Interviewer: This site on a bacterial DUF1905 domain-containing protein mixes aromatic rings with serines and charged side chains. A binder has to cover the greasy surfaces without leaving buried polar groups unpaired.

The target is: MKPKTYTFKAKLWIYPGNTAWHFVTINKVLAKKINDDRMEPRGGWGSIPMTVSVGDTVWDTSIFWSKDGTFLLPIKNEVRKKEGIYADDTVHVTLATRHR

The starting minibinder is: MSAKELIYLLESAVNTLKDMVKLFKDEGEENTEEVKLKRKIIKVLKKMVKARKKGKVSKKLNKKFKKLAKKLLKVASWAEQLEVMIEKIIKNI

Computed backbone of the complex, before any changes:
Amino acid sequence: MKPKTYTFKAKLWIYPGNTAWHFVTINKVLAKKINDDRMEPRGGWGSIPMTVSVGDTVWDTSIFWSKDGTFLLPIKNEVRKKEGIYADDTVHVTLATRHR
Amino acid sequence: MSAKELIYLLESAVNTLKDMVKLFKDEGEENTEEVKLKRKIIKVLKKMVKARKKGKVSKKLNKKFKKLAKKLLKVASWAEQLEVMIEKIIKNI
């Protein structure tokens, strides 16, 4: 099957704790669509490998499920510096599914 | 749960833990207790997968996983997601 792509805008936020991880949240509607498109077995958990595009930067990462039915997408420091994005910014994101 | 489904669950856990370790690497922090525990758990899970592909169940590996997982949950930055994954594995091993 061809890779599936998804485009959305979301606010960048900082994970509470000492790690300074930055995430955007993939809302419940889009998360359900991603899960449905994957045709996954029960238990919709675990990370899903993605190729991500923000601005001029493309990189590989994974998205992580959350108990509230959303996914979290990490935006690593290298990308934040390159694109000049900060917490509370709205980020325009393109995701594509990939093989591990 | 079938044997095939359990192997998938264990392999998914390995991949998820590897992806989480990469989050630490991407921020330049690999030498935390959390990362060390995740790496130990990854090793145990991989051995469990190998055994189960041969139709074998190791009570020693199950116990080691449970002990390491308990330690991880005390220190982990993302304990809620980890707890769901860990409990599902414990329920089915």

What kind of evidence is there?

Designer: All structures and binding outcomes here are computed, not measured.

Interviewer: Is Glu5Asp, in the binder's first helix, an upgrade on the starting sequence?

Designer: No, it's predicted to be a sideways move. The substitution shortens the side chain and keeps its charge, and neither version holds a steady contact with the target. The starting design remains the parent sequence, the best so far, from which variants are made.

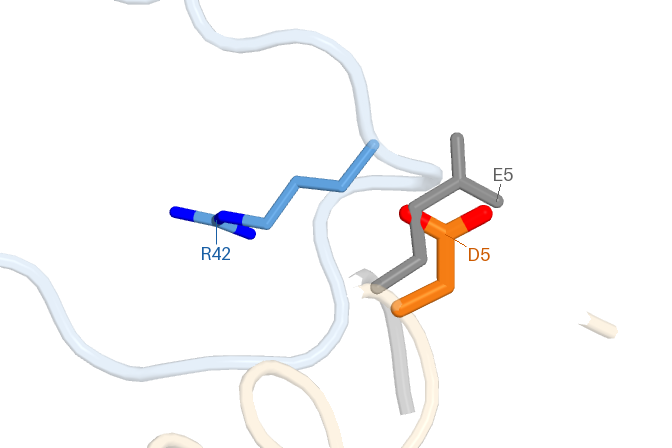
Glu5Asp near target Arg42, with the old side chain gray, the new one orange and the target residue blue. These views use one predicted model apiece and draw its polar contacts as dashes; the discussion ignores those that don't recur across predictions.

Interviewer: Does Glu29Gln with Gln81Met make a better binder?

Designer: Yes, it's predicted to bind better, and it becomes the parent sequence. Loop residue 29, previously without a steady partner, now rests against target Trp21. In the fourth helix, residue 81 trades target Trp65 for Phe23, Phe64 and Leu72. Flexible, nonpolar methionine plausibly suits that hydrophobic patch, but neither substitution can take the credit alone.

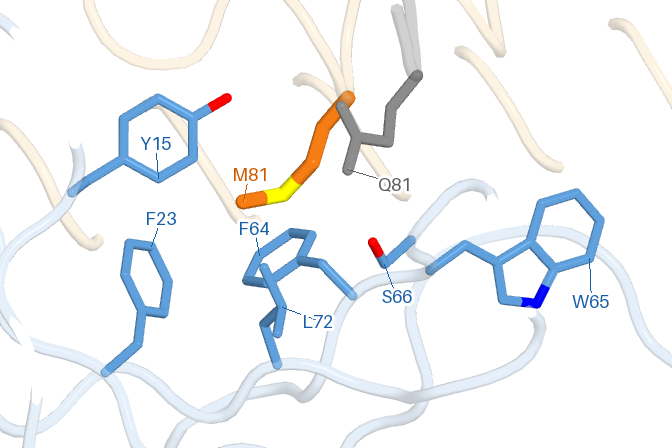
Gln81Met among target Tyr15, Phe23, Phe64, Trp65 and Leu72.

Interviewer: Could Asp19Ser with Glu27Tyr, both in the first helix, weaken the interaction?

Designer: Yes, the predicted weakening is large. Ser19 keeps a hydrogen bond to target Ser62 but loses the one to Ser47 and the salt bridge with Arg100. Tyr27 bonds to the target backbone at His22 instead of Asn77. Either change could contribute.

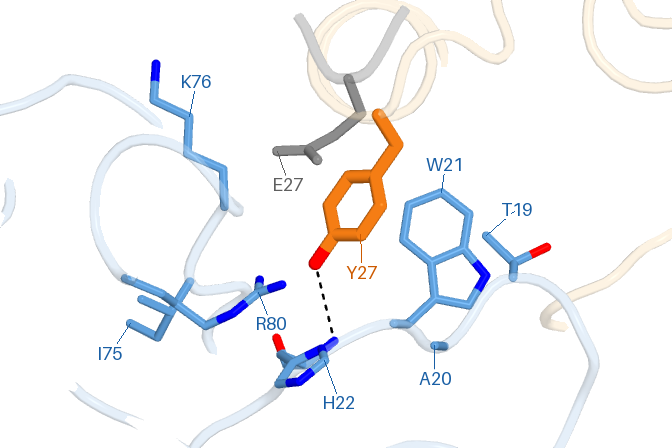
Glu27Tyr beside target Trp21, His22, Lys76 and Arg80.

Interviewer: Rank Asp19Glu with Val84Glu against the parent sequence. Which binds more strongly?

Designer: The parent does, in the predictions. Glu19 forms salt bridges with target Arg98 and Arg100 but gives up the hydrogen bond to Ser47. Glu84, in the fourth helix, lies against target Trp65 and Lys67. The longer acid at 19 may fit less well, though its effect isn't isolated.

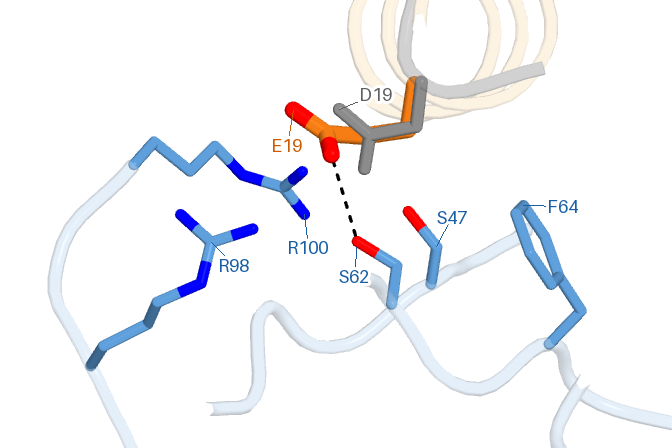
Asp19Glu with target Ser47, Ser62, Phe64, Arg98 and Arg100.

Interviewer: Is Ser12Ala with Phe24Met an upgrade?

Designer: No, computed binding stays about level. In the first helix, Ala12 loses a hydrogen bond to the backbone of target Trp45 but still touches that residue, while Met24 takes over the contact with target Trp21. Preserved packing may be enough here.

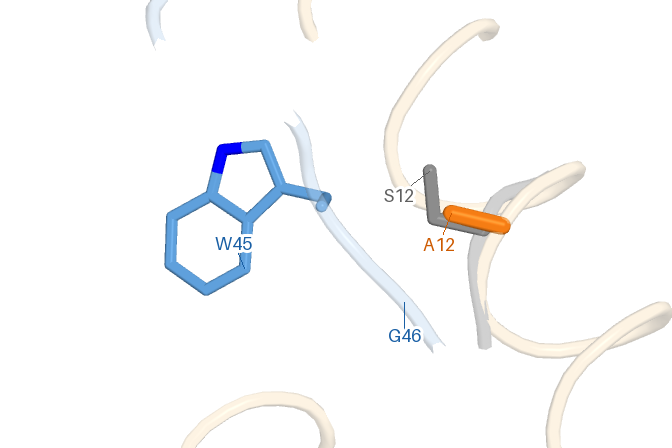
Ser12Ala next to target Trp45 and Gly46.

Interviewer: Is the Ala79Phe variant a better binder than the parent sequence?

Designer: Yes, it's modelled as the better binder and becomes the new parent. Its own contacts don't explain why: in this loop, alanine grazes target Tyr15, and phenylalanine has no steady partner. Elsewhere, binder Asp26, Trp78 and Glu80 gain contacts with target Lys76, Tyr15 and Lys67 respectively, while binder Ser12 and Met81 lose some. The benefit may be indirect.

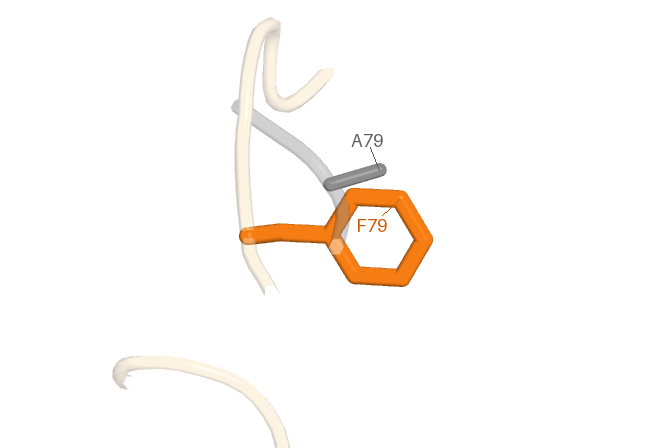
Ala79Phe, with no target residue close enough to be drawn.

Interviewer: Could Glu27Tyr alone weaken the interaction?

Designer: Yes, it's expected to weaken it. Both side chains lie against target Trp21 and Lys76, but the hydrogen bond to the target backbone moves from Asn77 to Ile75. Binder Tyr8 and Ser12 also lose touch with target Trp45, suggesting that the bulky ring shifts how the helix sits.

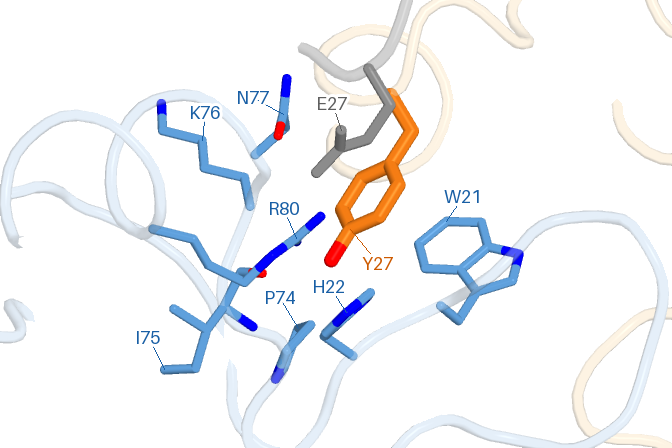
Glu27Tyr with target Trp21, Ile75, Lys76 and Asn77.

Interviewer: Which binds more strongly, Asn15Gln with Asp19Tyr or the parent sequence?

Designer: The parent, by a wide predicted margin. In the first helix, Asn15 lies against target Arg100 and bonds to it through the binder backbone, whereas Gln15 only brushes it. Tyr19 touches target Ser62, Phe64 and Arg100 without aspartate's hydrogen bonds or salt bridge. Bulk seems a poor replacement for those polar links.

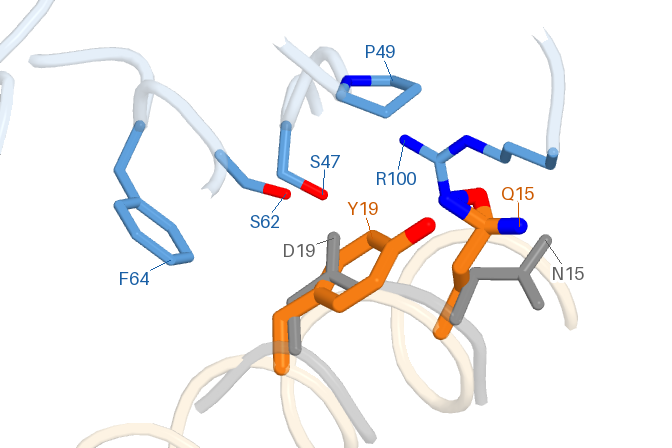
Asn15Gln and Asp19Tyr near target Ser47, Ser62, Phe64 and Arg100.

Interviewer: Is Asp19Gln by itself an upgrade?

Designer: No, it's a large predicted downgrade. Glutamine still bonds to target Ser62 and touches Phe64, but the Ser47 hydrogen bond and Arg100 salt bridge disappear. This variant isolates position 19, and suggests that a short, charged side chain is what links the serines and the arginine at once.

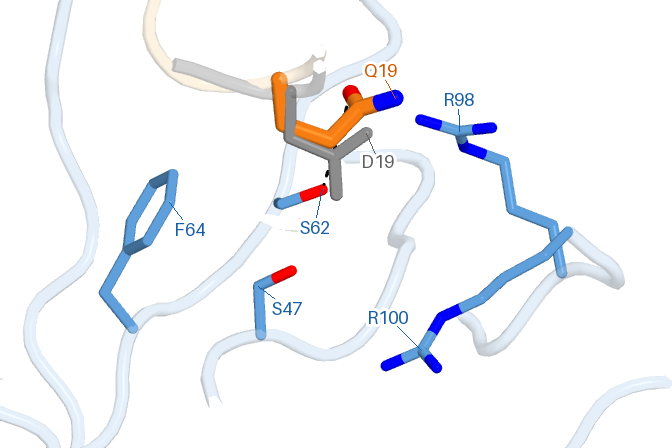
Asp19Gln among target Ser47, Ser62, Phe64 and Arg100.

Interviewer: Does Asp19Glu with Phe24Trp give a better binder?

Designer: No, a far poorer one is predicted. Glu19 keeps the salt bridge with target Arg100 yet again misses Ser47, so charge alone appears insufficient. Trp24 still meets target Trp21, although its larger ring may carry a cost of its own.

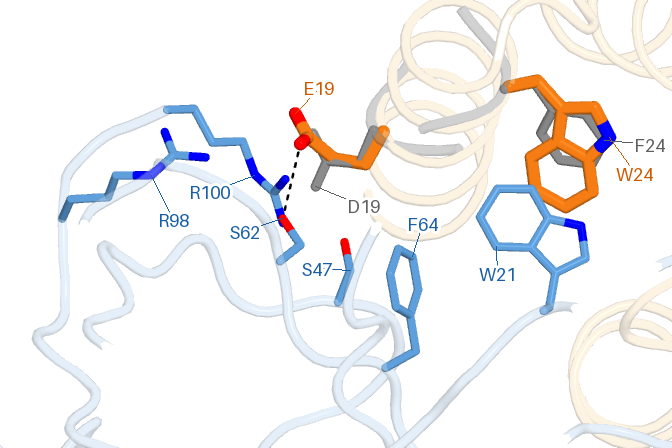
Asp19Glu and Phe24Trp with target Trp21, Ser47, Ser62 and Arg100.

Interviewer: Could Glu27Leu weaken the interaction?

Designer: Yes, modelled binding falls sharply. Leucine stays against target Trp21 but loses Lys76, and its side chain cannot bond to the Asn77 backbone. Binder Thr16 also loses contacts with target Ser47. Position 27 seems to need a polar tip, which would fit the smaller penalty for tyrosine.

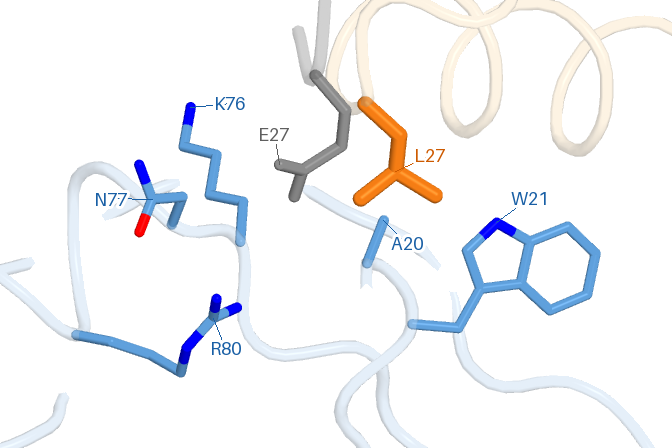
Glu27Leu near target Trp21, Lys76, Asn77 and Arg80.

Interviewer: How does Ser77Asn with Phe79Ala rank against the parent sequence?

Designer: The parent is predicted to bind more strongly. Loop residue Ser77 only skims the target, whereas Asn77 settles against target Thr19 and Trp21 and bonds through its own backbone to Tyr15. Residue 79 has no steady contact either way. Undoing the earlier phenylalanine gain plausibly explains the drop, leaving asparagine's effect uncertain.

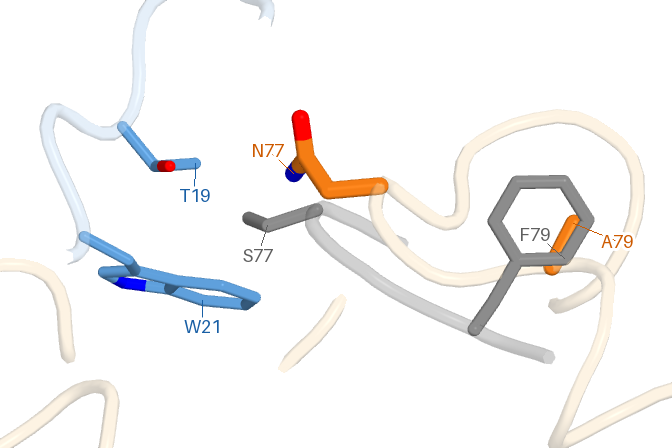
Ser77Asn and Phe79Ala with target Thr19 and Trp21.

Interviewer: Is Phe24Tyr an upgrade?

Designer: No, the predictions make it a sideways move. Either ring rests on target Trp21, and the added hydroxyl finds no steady hydrogen bond to the target. The parent keeps phenylalanine.

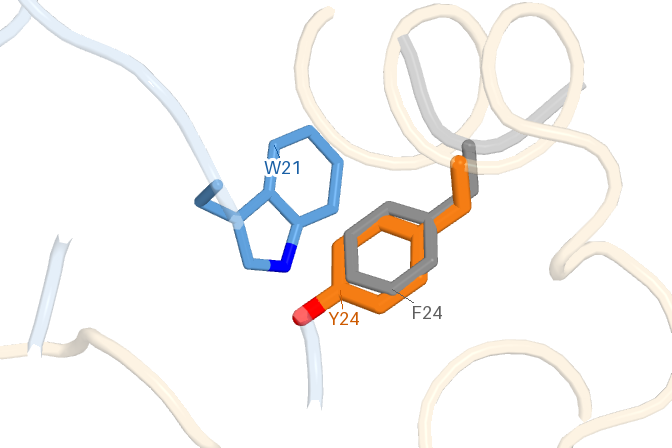
Phe24Tyr beside target Trp21.

Interviewer: Is the variant with Ser12Glu and Phe24Gln a better binder?

Designer: No, it's computed to be poorer. Ser12 sits against target Trp45, while Glu12 makes only glancing contact with Trp45 and Ser47. Gln24 still reaches target Trp21 but offers it a polar amide. Both may be poorer partners for tryptophan, though their effects can't be separated.

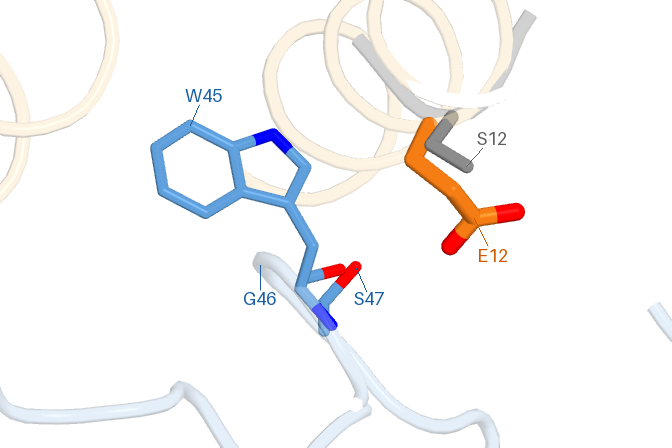
Ser12Glu near target Trp45, Gly46 and Ser47.

Interviewer: Could Thr16Lys with Lys22Ile, both in the first helix, weaken the interaction?

Designer: Yes, weaker binding is predicted. Thr16 hydrogen-bonds to the side chain and backbone of target Ser47; the longer lysine bonds to the Trp45 backbone instead. Residue 22 loses only a faint contact with target Asp60. That makes position 16 the likelier cause, without proving it.

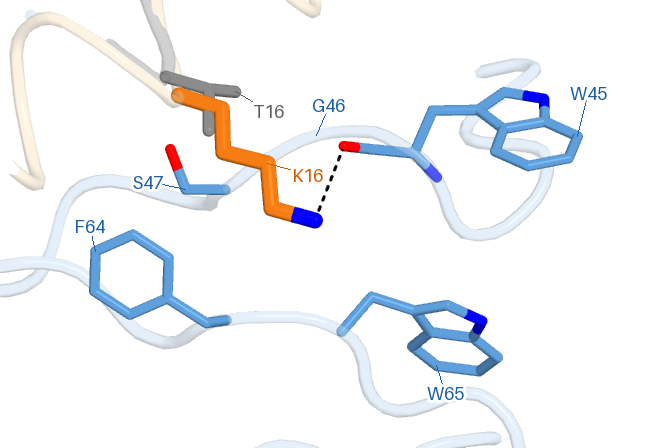
Thr16Lys among target Trp45, Gly46, Ser47 and Phe64.

Interviewer: Rank Trp78Leu against the parent sequence.

Designer: They look equivalent in the predictions, so the parent stays. From its loop, Trp78 nestles among target Tyr15, Trp21, Phe23 and Phe64. Leu78 gives up that packing and bonds through its backbone to Tyr15. Binder Phe79 now meets target Tyr15 and Phe23, which may compensate.

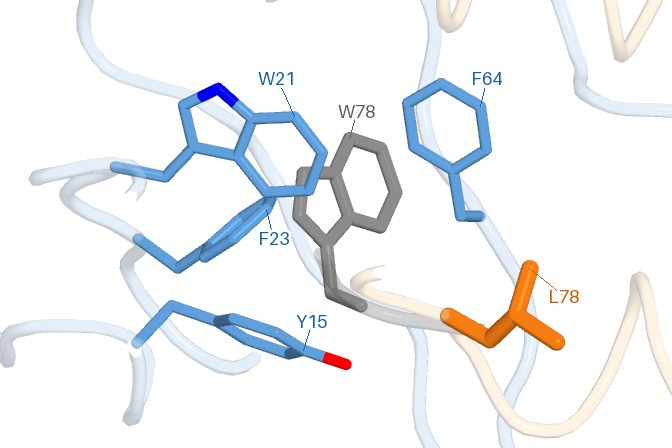
Trp78Leu with target Tyr15, Trp21, Phe23 and Phe64.

Interviewer: Is Tyr8Asp with Asp19Ala an upgrade?

Designer: No, it's a predicted downgrade. In the first helix, Tyr8 bonds to target Glu40 and covers Gly44 and Trp45; aspartate holds none of these. Ala19 retains only target Phe64. The contacts don't explain why this costs less than Asp19Gln alone.

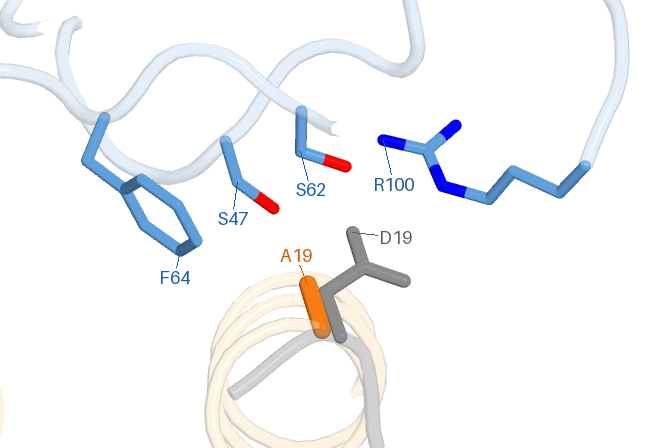
Asp19Ala near target Ser47, Ser62, Phe64 and Arg100.

Interviewer: Which design comes out best overall?

Designer: The one carrying Glu29Gln, Ala79Phe and Gln81Met. It's predicted to bind better than the start, and its interface is modelled with confidence.

Its sequence is: MSAKELIYLLESAVNTLKDMVKLFKDEGQENTEEVKLKRKIIKVLKKMVKARKKGKVSKKLNKKFKKLAKKLLKVASWFEMLEVMIEKIIKNI

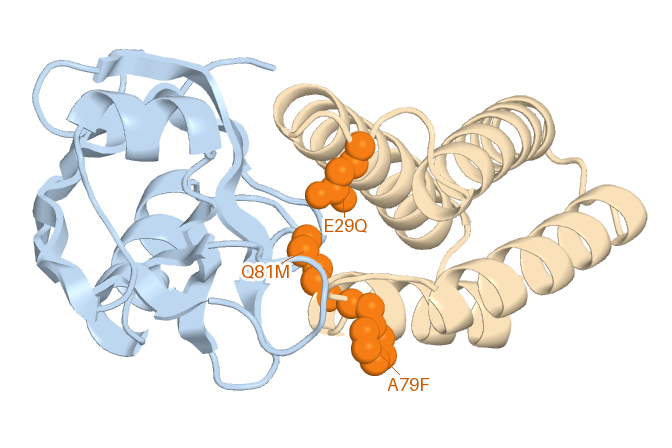
The whole final complex, with the target pale blue, the binder pale orange and the side chains changed by Glu29Gln, Ala79Phe and Gln81Met as orange spheres.

Interviewer: So what does this target want from a binder?

Designer: The predictions favor precise polar contacts along the first helix. The clearest are the binder's Asp19, linking target Ser47, Ser62 and Arg100, and its Glu27, reaching the backbone of target Asn77. Binder Tyr8, Asn15 and Thr16 also look worth keeping, though that evidence comes from paired substitutions.

Around these, they favor covering the target's aromatic rings: a small residue at binder position 12 against Trp45, and phenylalanine, tyrosine or methionine at 24 against Trp21. Binder Leu9, Met20, Leu23 and Met85 add packing but are never varied. Met81, which ends up against target Phe64 and Trp65, is favored together with binder Gln29. Phenylalanine at 79 seems to help indirectly, and with it present, position 78 accepts tryptophan or leucine.

They argue against lengthening or neutralizing Asp19, putting leucine or tyrosine at 27, and combining an acid at 12 with an amide at 24.